Editing a nanobody against a helix-turn-helix protein

The target is a helix-turn-helix protein: MSEFPERLRRLRENMRPVRSMTVTSQLMGLHPDMLRRYERGEVEPSMGALYKIADYYGVSTDYLMGRTNFPFVHRL

The starting nanobody, numbered sequentially along its chain: EVQLVESGGGLVQPGRSLTLSCAASGFTVSSNALGWYRQAPGKQRELVAAIKDGGTIYADSVKGRFTISRDNAKNSIYLQMNSLRPEDTALYYCAALIPSNNTLYWGQGTQVTVSS

Predicted complex (target, then binder):
Amino acid sequence: MSEFPERLRRLRENMRPVRSMTVTSQLMGLHPDMLRRYERGEVEPSMGALYKIADYYGVSTDYLMGRTNFPFVHRL
Amino acid sequence: EVQLVESGGGLVQPGRSLTLSCAASGFTVSSNALGWYRQAPGKQRELVAAIKDGGTIYADSVKGRFTISRDNAKNSIYLQMNSLRPEDTALYYCAALIPSNNTLYWGQGTQVTVSS
């Protein structure tokens, strides 16, 4: 999970429009301060939080966890 | 500088077709994985179609109706959307995976509204 905070930050900053960590956290269905903690590497997400983040961005959990550099899901 | 500019959205009647375009700059579409995402009001952003090398991926909801394609000479990708339905109404985003930092870049989106 060493790449997780960096990948979260880049995904949020590369979206249009760019939203704050607090607003993005709420849109993900998380407590308002949780995404900030994840992006700063202060805590690791639960599996439930990880799925919410992956669904919000439309990327795979493997990409978020750094197991692959390819973000598109294999849900074919 | 990476940029993705979508165009071709609009208001159309159910059953009609639209073609979306995404012009890329700052990288070559032939060497990168690209895709189309859409986001309807109140819903999460979902992958609609992706293209890498010679392979394509489609969401089940659009399979057989939408076709992603690439024009390397124009450094662009396209989404041909046939048999449009009201549930296809969404803001459609072009996205590209940029290898130098292994992250997605997104365009500003083009609105597609399917309504009678």
């Amino acid at each position: 999970m060493s790449e997780f905070p960096e990948r979260l930050r880049r995904l949020r900053e590369n979206m249009r429009p760019v939203r704050s960590m607090t607003v993005t956290s709420q849109l993900m269905g998380l407590h308002p301060d949780m995404l900030r903690r994840y992006e700063r590497g202060e805590v690791e997400p639960s599996m439930g939080a990880l799925y919410k983040i992956a669904d919000y961005y439309g990327v795979s959990t493997d990409y978020l966890m750094g197991r692959t550099n390819f973000p598109f899901v294999h849900r074919l | 500088e990476v940029q993705l500019v979508e165009s071709g959205g609009g208001l159309v009647q159910p059953g009609r077709s639209l073609t979306l375009s995404c012009a890329a700059s700052g990288f070559t579409v032939s060497s990168n994985a690209l895709g189309w995402y859409r986001q309807a009001p109140g819903k999460q952003r979902e992958l609609v179609a992706a293209i890498k090398d010679g392979g394509t991926i489609y969401a089940d909801s659009v399979k057989g109706r939408f076709t992603i394609s690439r024009d390397n000479a124009k450094n662009s990708i396209y989404l041909q959307m046939n048999s449009l339905r009201p549930e296809d109404t969404a803001l459609y985003y072009c996205a590209a995976l940029i290898p130098s930092n292994n992250t997605l870049y997104w365009g500003q989106g083009t609105q597609v509204t399917v309504s009678s």

Nothing here is measured in a lab: every structure and every effect is a computational prediction.

What do K52->W and L104->G do to the starting nanobody?

Prediction: The pair is unfavorable, so the start remains the working design. Binder L104 in CDR3 rests against target P71 and F72, while K52 in CDR2 only grazes target F70. The mutant has no reliable pose. Losing leucine's hydrophobic side chain is a plausible cause, though the tryptophan may contribute.

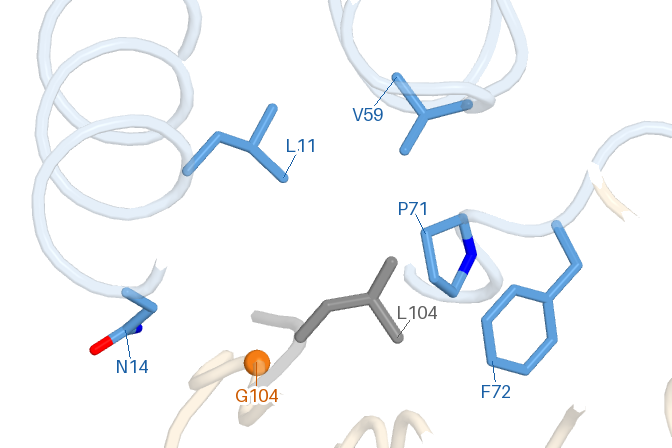
L104->G near target P71 and F72, with the old side chain gray, the new one orange and target residues blue. Here and below, any dashes link polar atoms that lie close in one sampled model; some don't hold up in repeat predictions, and the text doesn't count them.

What about G55->K with I57->S, both in CDR2?

Prediction: Computed affinity is far higher, and this becomes the working design. Neither old residue holds a steady contact. Now K55 lies against target L76, and S57 hydrogen-bonds to target H74. Binder L47 also gains contact with target V73 and H74, including a backbone hydrogen bond to H74. Together, the edits seem to secure the target's C-terminal tail.

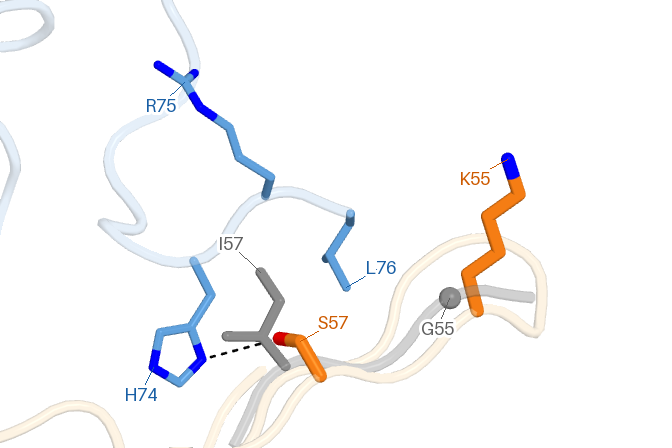
I57->S and G55->K with target H74, R75 and L76.

How does a mutant carrying K52->E and L97->E fare?

Prediction: It underperforms badly in silico. Binder L97 sits against target F70 and P71, and K52 skims F70 and L76. With glutamates there, the complex cannot be placed reliably, perhaps because these nonpolar neighbors offer nothing to a negative charge.

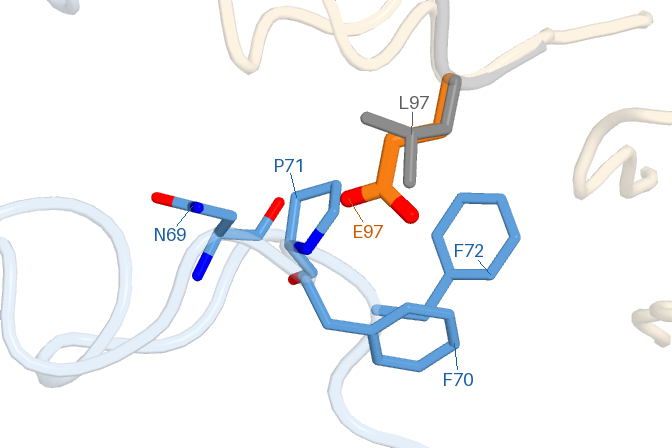
L97->E, overlaid on the earlier pose, with target F70, P71 and F72.

What happens with L34->I and Y105->W?

Prediction: Modelled affinity is lower. Either residue at binder position 34 hardly reaches target F72. W105 keeps the tyrosine's contact with target N14 and adds R16, while binder L97 loses target F70. These shifts do not clearly explain the decline.

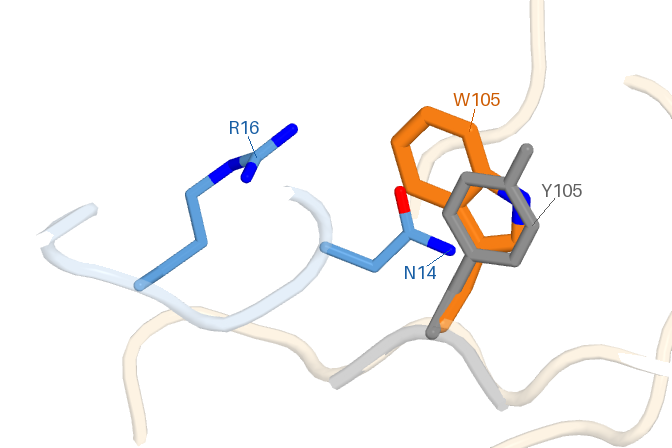
Y105->W beside target N14 and R16.

What does L104->N do?

Prediction: It is severely damaging. Leucine's fit against target P71 and F72 gives way to a complex with no dependable pose. Asparagine is similar in size but polar, which suggests that this site needs hydrophobic character.

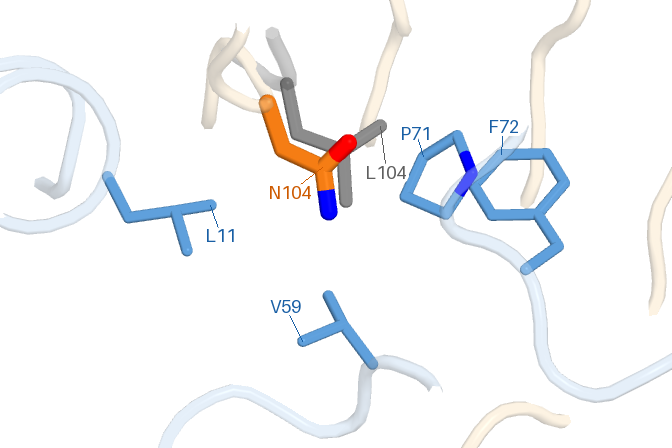
L104->N, overlaid on the earlier pose, among target L11, V59, P71 and F72.

And N102->T, also in CDR3?

Prediction: The edit is computed to be unfavorable. Threonine keeps both the backbone hydrogen bond to target Y63 and the contact with target N69, so the contacts leave the loss unexplained.

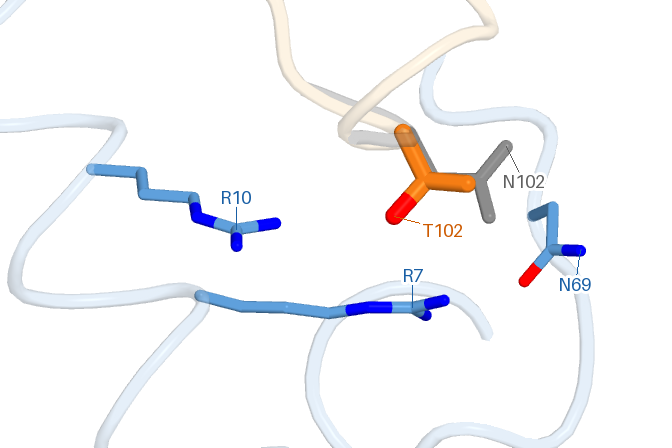
N102->T with target R7, R10 and N69.

What comes of pairing L97->H with Y105->T?

Prediction: The pair is tolerated, with about the same result, and is not carried forward. H97 stays against target F70 and P71 and adds a hydrogen bond to the backbone of N69, while T105 nearly lets go of target N14. Binder A33 and K52 pick up contacts too, so gains and losses may cancel.

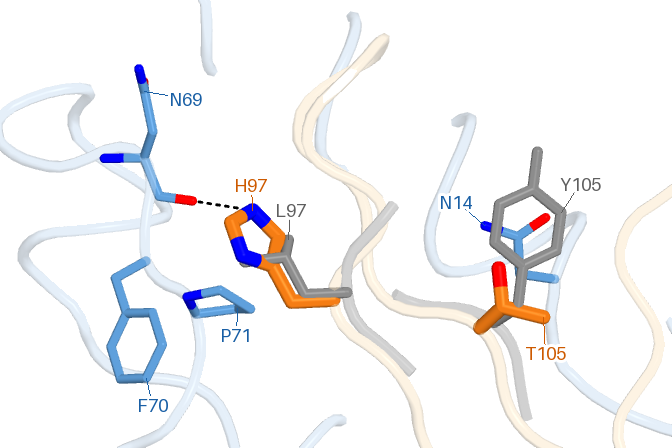
L97->H and Y105->T with target N14, N69, F70 and P71.

How does L97->V compare?

Prediction: It is advantageous and joins the working design. Valine keeps target P71 and trades F70 for F72. Binder A33 and K52 now meet target F70, and K52 also reaches L76. The shorter hydrophobic side chain may let neighboring loops settle closer.

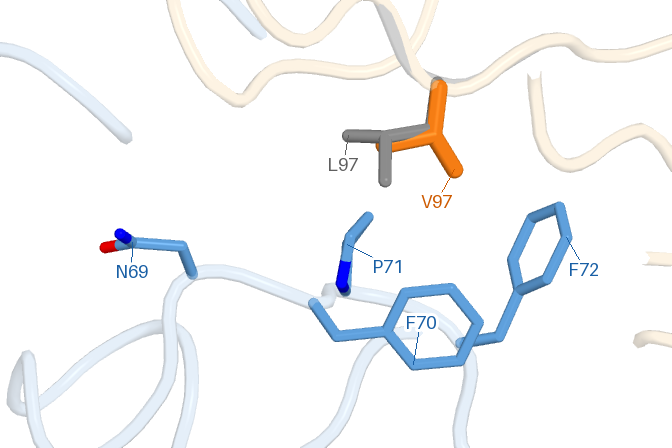
L97->V with target N69, F70, P71 and F72.

What follows from S57->Y plus V97->Q?

Prediction: Expected affinity is much lower. Y57 touches target H74 without serine's hydrogen bond, and binder L47 loses its hold on H74. Q97 hydrogen-bonds to the backbone of target N69 but gives up F72. Either edit could be responsible.

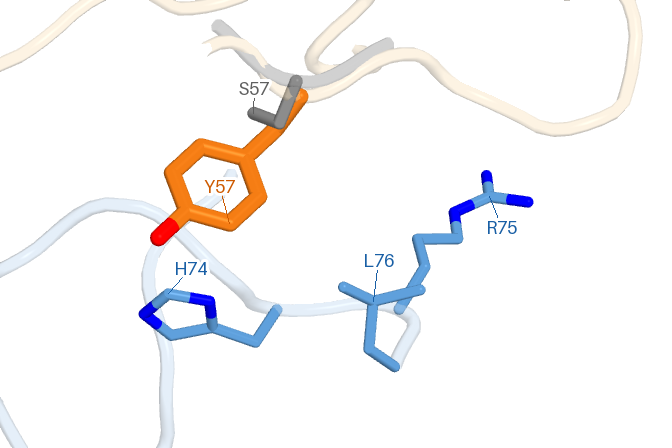
S57->Y with target H74, R75 and L76.

What if V97->Y comes with T103->D?

Prediction: This mutant is strongly unfavorable. Y97 spreads over target N69, F70 and P71, hydrogen-bonding to the N69 backbone but leaving F72. D103 adds a salt bridge to target R10. The richer contacts do not explain the drop, although tyrosine may be too bulky here.

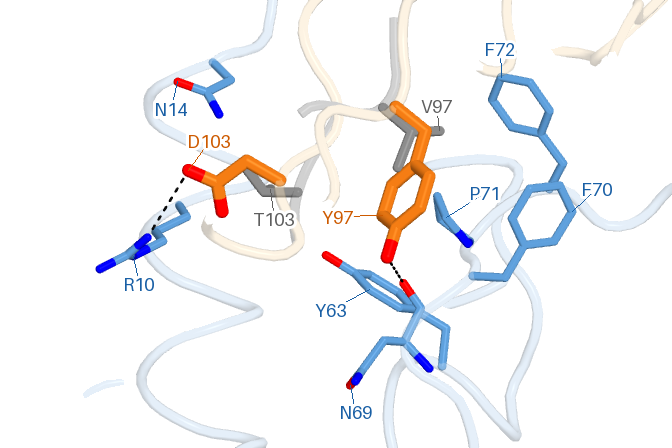
V97->Y and T103->D with target R10, N69, F70, P71 and F72.

How do G35->M and N102->V play out?

Prediction: They are highly damaging. Binder G35 lies just within reach of target F72, and N102 contacts target Y63 and N69. The mutant yields no trustworthy pose. Methionine may crowd the interface, or valine may suit those polar neighbors poorly.

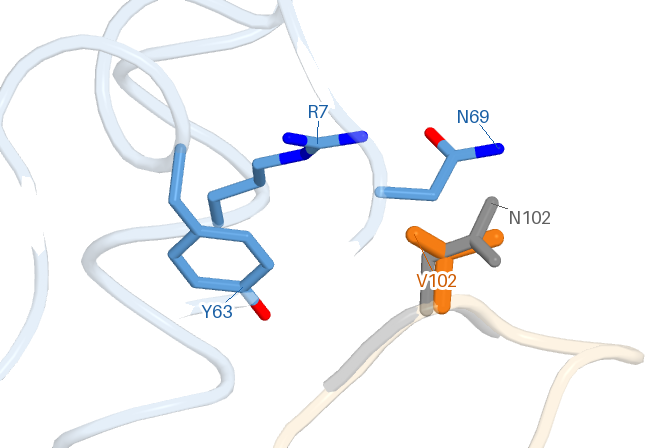
N102->V with target R7, Y63 and N69.

What is the effect of A50->L in CDR2?

Prediction: The mutant underperforms in silico. Alanine touches target F72 and L76, whereas leucine touches F70 and F72. Binder L47 loses target H74 and binder K52 loses L76, suggesting that the larger side chain nudges the tail aside.

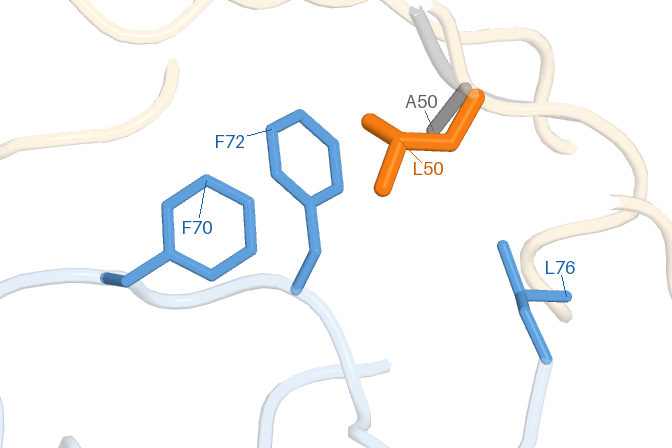
A50->L with target F70, F72 and L76.

What about L104->R?

Prediction: Computed affinity is far lower. In the working design, leucine nestles among target L11, P71 and F72. With arginine no convincing pose emerges, probably because this hydrophobic pocket accommodates a long, charged side chain poorly.

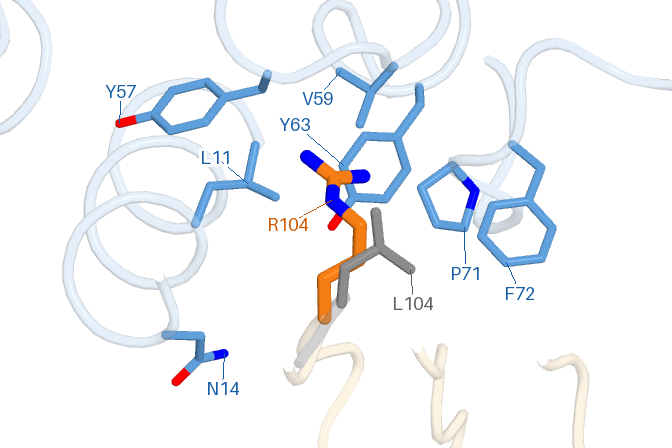
L104->R, overlaid on the earlier pose, among target L11, V59, P71 and F72.

How does A50->V combine with L104->F?

Prediction: The combination is computed to be very unfavorable. Both positions keep their contacts, and F104 adds target V59, but binder L47 loses its backbone hydrogen bond to target H74. Extra bulk at either site may distort the fit.

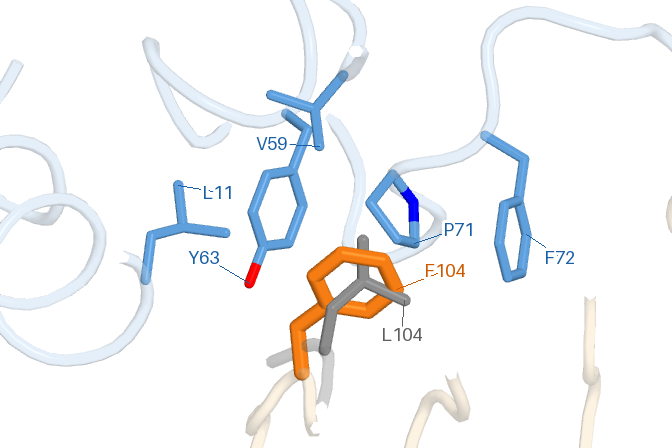
L104->F with target L11, V59, Y63, P71 and F72.

What does T103->D do alone?

Prediction: It is tolerated, with little change, and is not kept. Aspartate adds a salt bridge to threonine's contact with target R10, while other contacts come and go. That points to V97->Y as the likely problem when the two were paired.

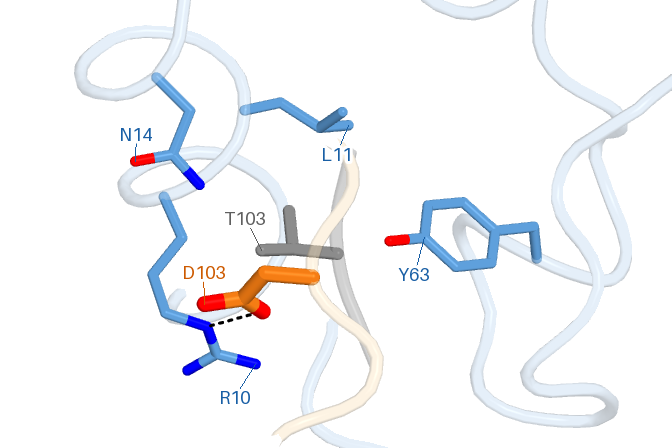
T103->D with target R10, L11, N14 and Y63.

And S57->Y together with A95->F?

Prediction: Modelled affinity is much lower. F95 presses on target F72, which alanine only brushes. However, binder positions 57 and 47 both lose their hydrogen bonds to target H74, echoing the earlier mutant containing Y57.

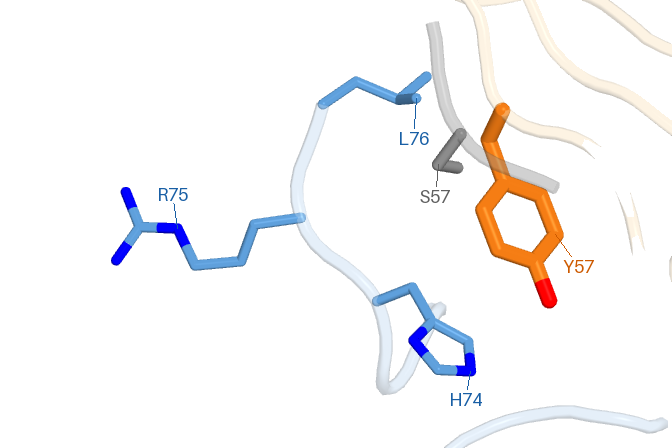
S57->Y beside target H74, R75 and L76.

What do I51->Y and Y58->R bring?

Prediction: This mutant outperforms in silico and becomes the working design. Before and after, position 51 only grazes target L76, and position 58 only grazes target H74. The benefit may be indirect: binder A33 gains target F72 and binder W106 gains target Y57, although binder K52 and V97 lose some contact.

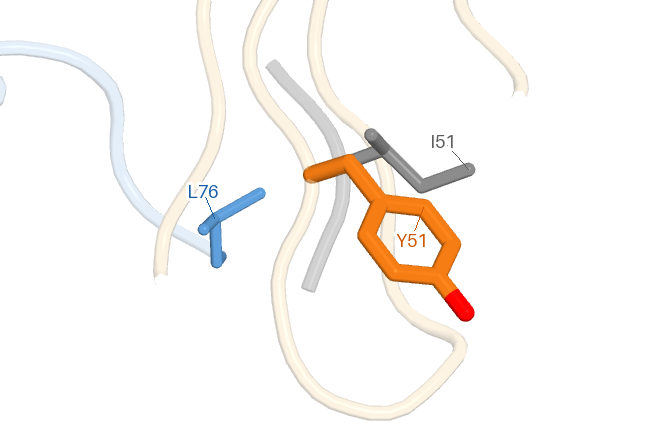
I51->Y near target L76.

How does S57->L fare?

Prediction: It is strongly damaging. Leucine touches target F70 and H74, but its side chain cannot replace serine's hydrogen bond. Binder L47 also comes away from H74.

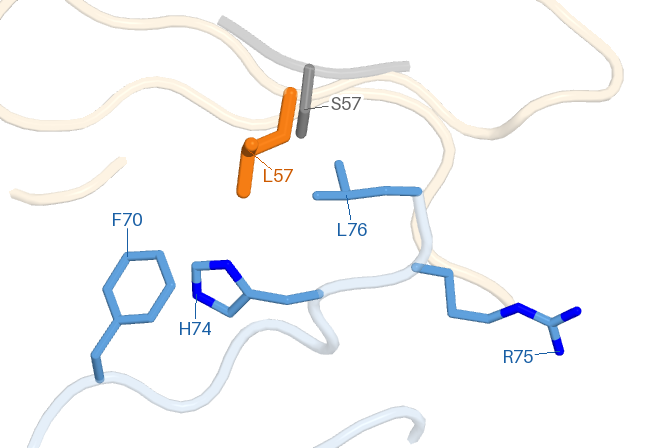
S57->L with target F70, H74, R75 and L76.

What does S57->Y do by itself?

Prediction: Expected affinity is far lower. Tyrosine still touches target H74, but serine's hydrogen bond and binder L47's grip on H74 both vanish. Offering a hydroxyl is apparently not enough on so large a side chain, and this edit could account for much of the loss in the earlier Y57 mutants.

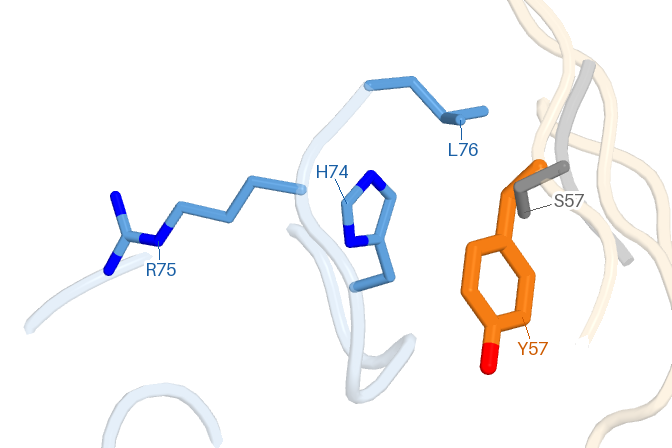
S57->Y alongside target H74, R75 and L76.

The best design overall carries I51->Y, G55->K, I57->S, Y58->R and L97->V. Its interface is confidently modelled, and its predicted affinity is far higher than that of the start.

Its sequence: EVQLVESGGGLVQPGRSLTLSCAASGFTVSSNALGWYRQAPGKQRELVAAYKDGKTSRADSVKGRFTISRDNAKNSIYLQMNSLRPEDTALYYCAAVIPSNNTLYWGQGTQVTVSS

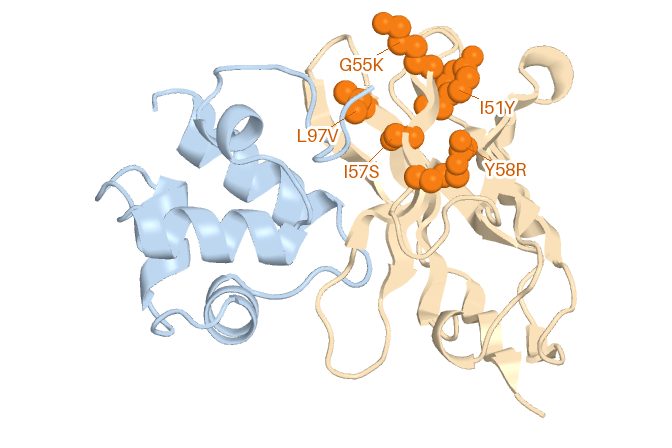
The final complex, with the target pale blue, the binder pale orange and side chains that differ from the start as orange spheres.

The predictions favor a binder that covers the target's largely hydrophobic tail, F70 through L76, with closely fitting side chains. At binder position 104 they favor leucine, set among target L11, P71 and F72. At 97 they favor compact valine against target P71. At 57 they favor small, polar serine, which hydrogen-bonds to target H74 and appears to leave room for binder L47 to engage it too. Binder K55, Y51 and R58 belong to favorable pairs, but their individual value is unknown. Framework residues Y37, R45 and W106 extend the interface over target G58, M15 and Y57.

The predictions disfavor polar or charged replacements at binder position 104, bulky residues at 57 and 50, and probably tyrosine at 97. Binder N102 is best left alone. Added contacts are no guarantee either: a new salt bridge to target R10 brings no computed gain, and every mutant seen to lose the backbone hydrogen bond between binder L47 and target H74 underperforms in silico.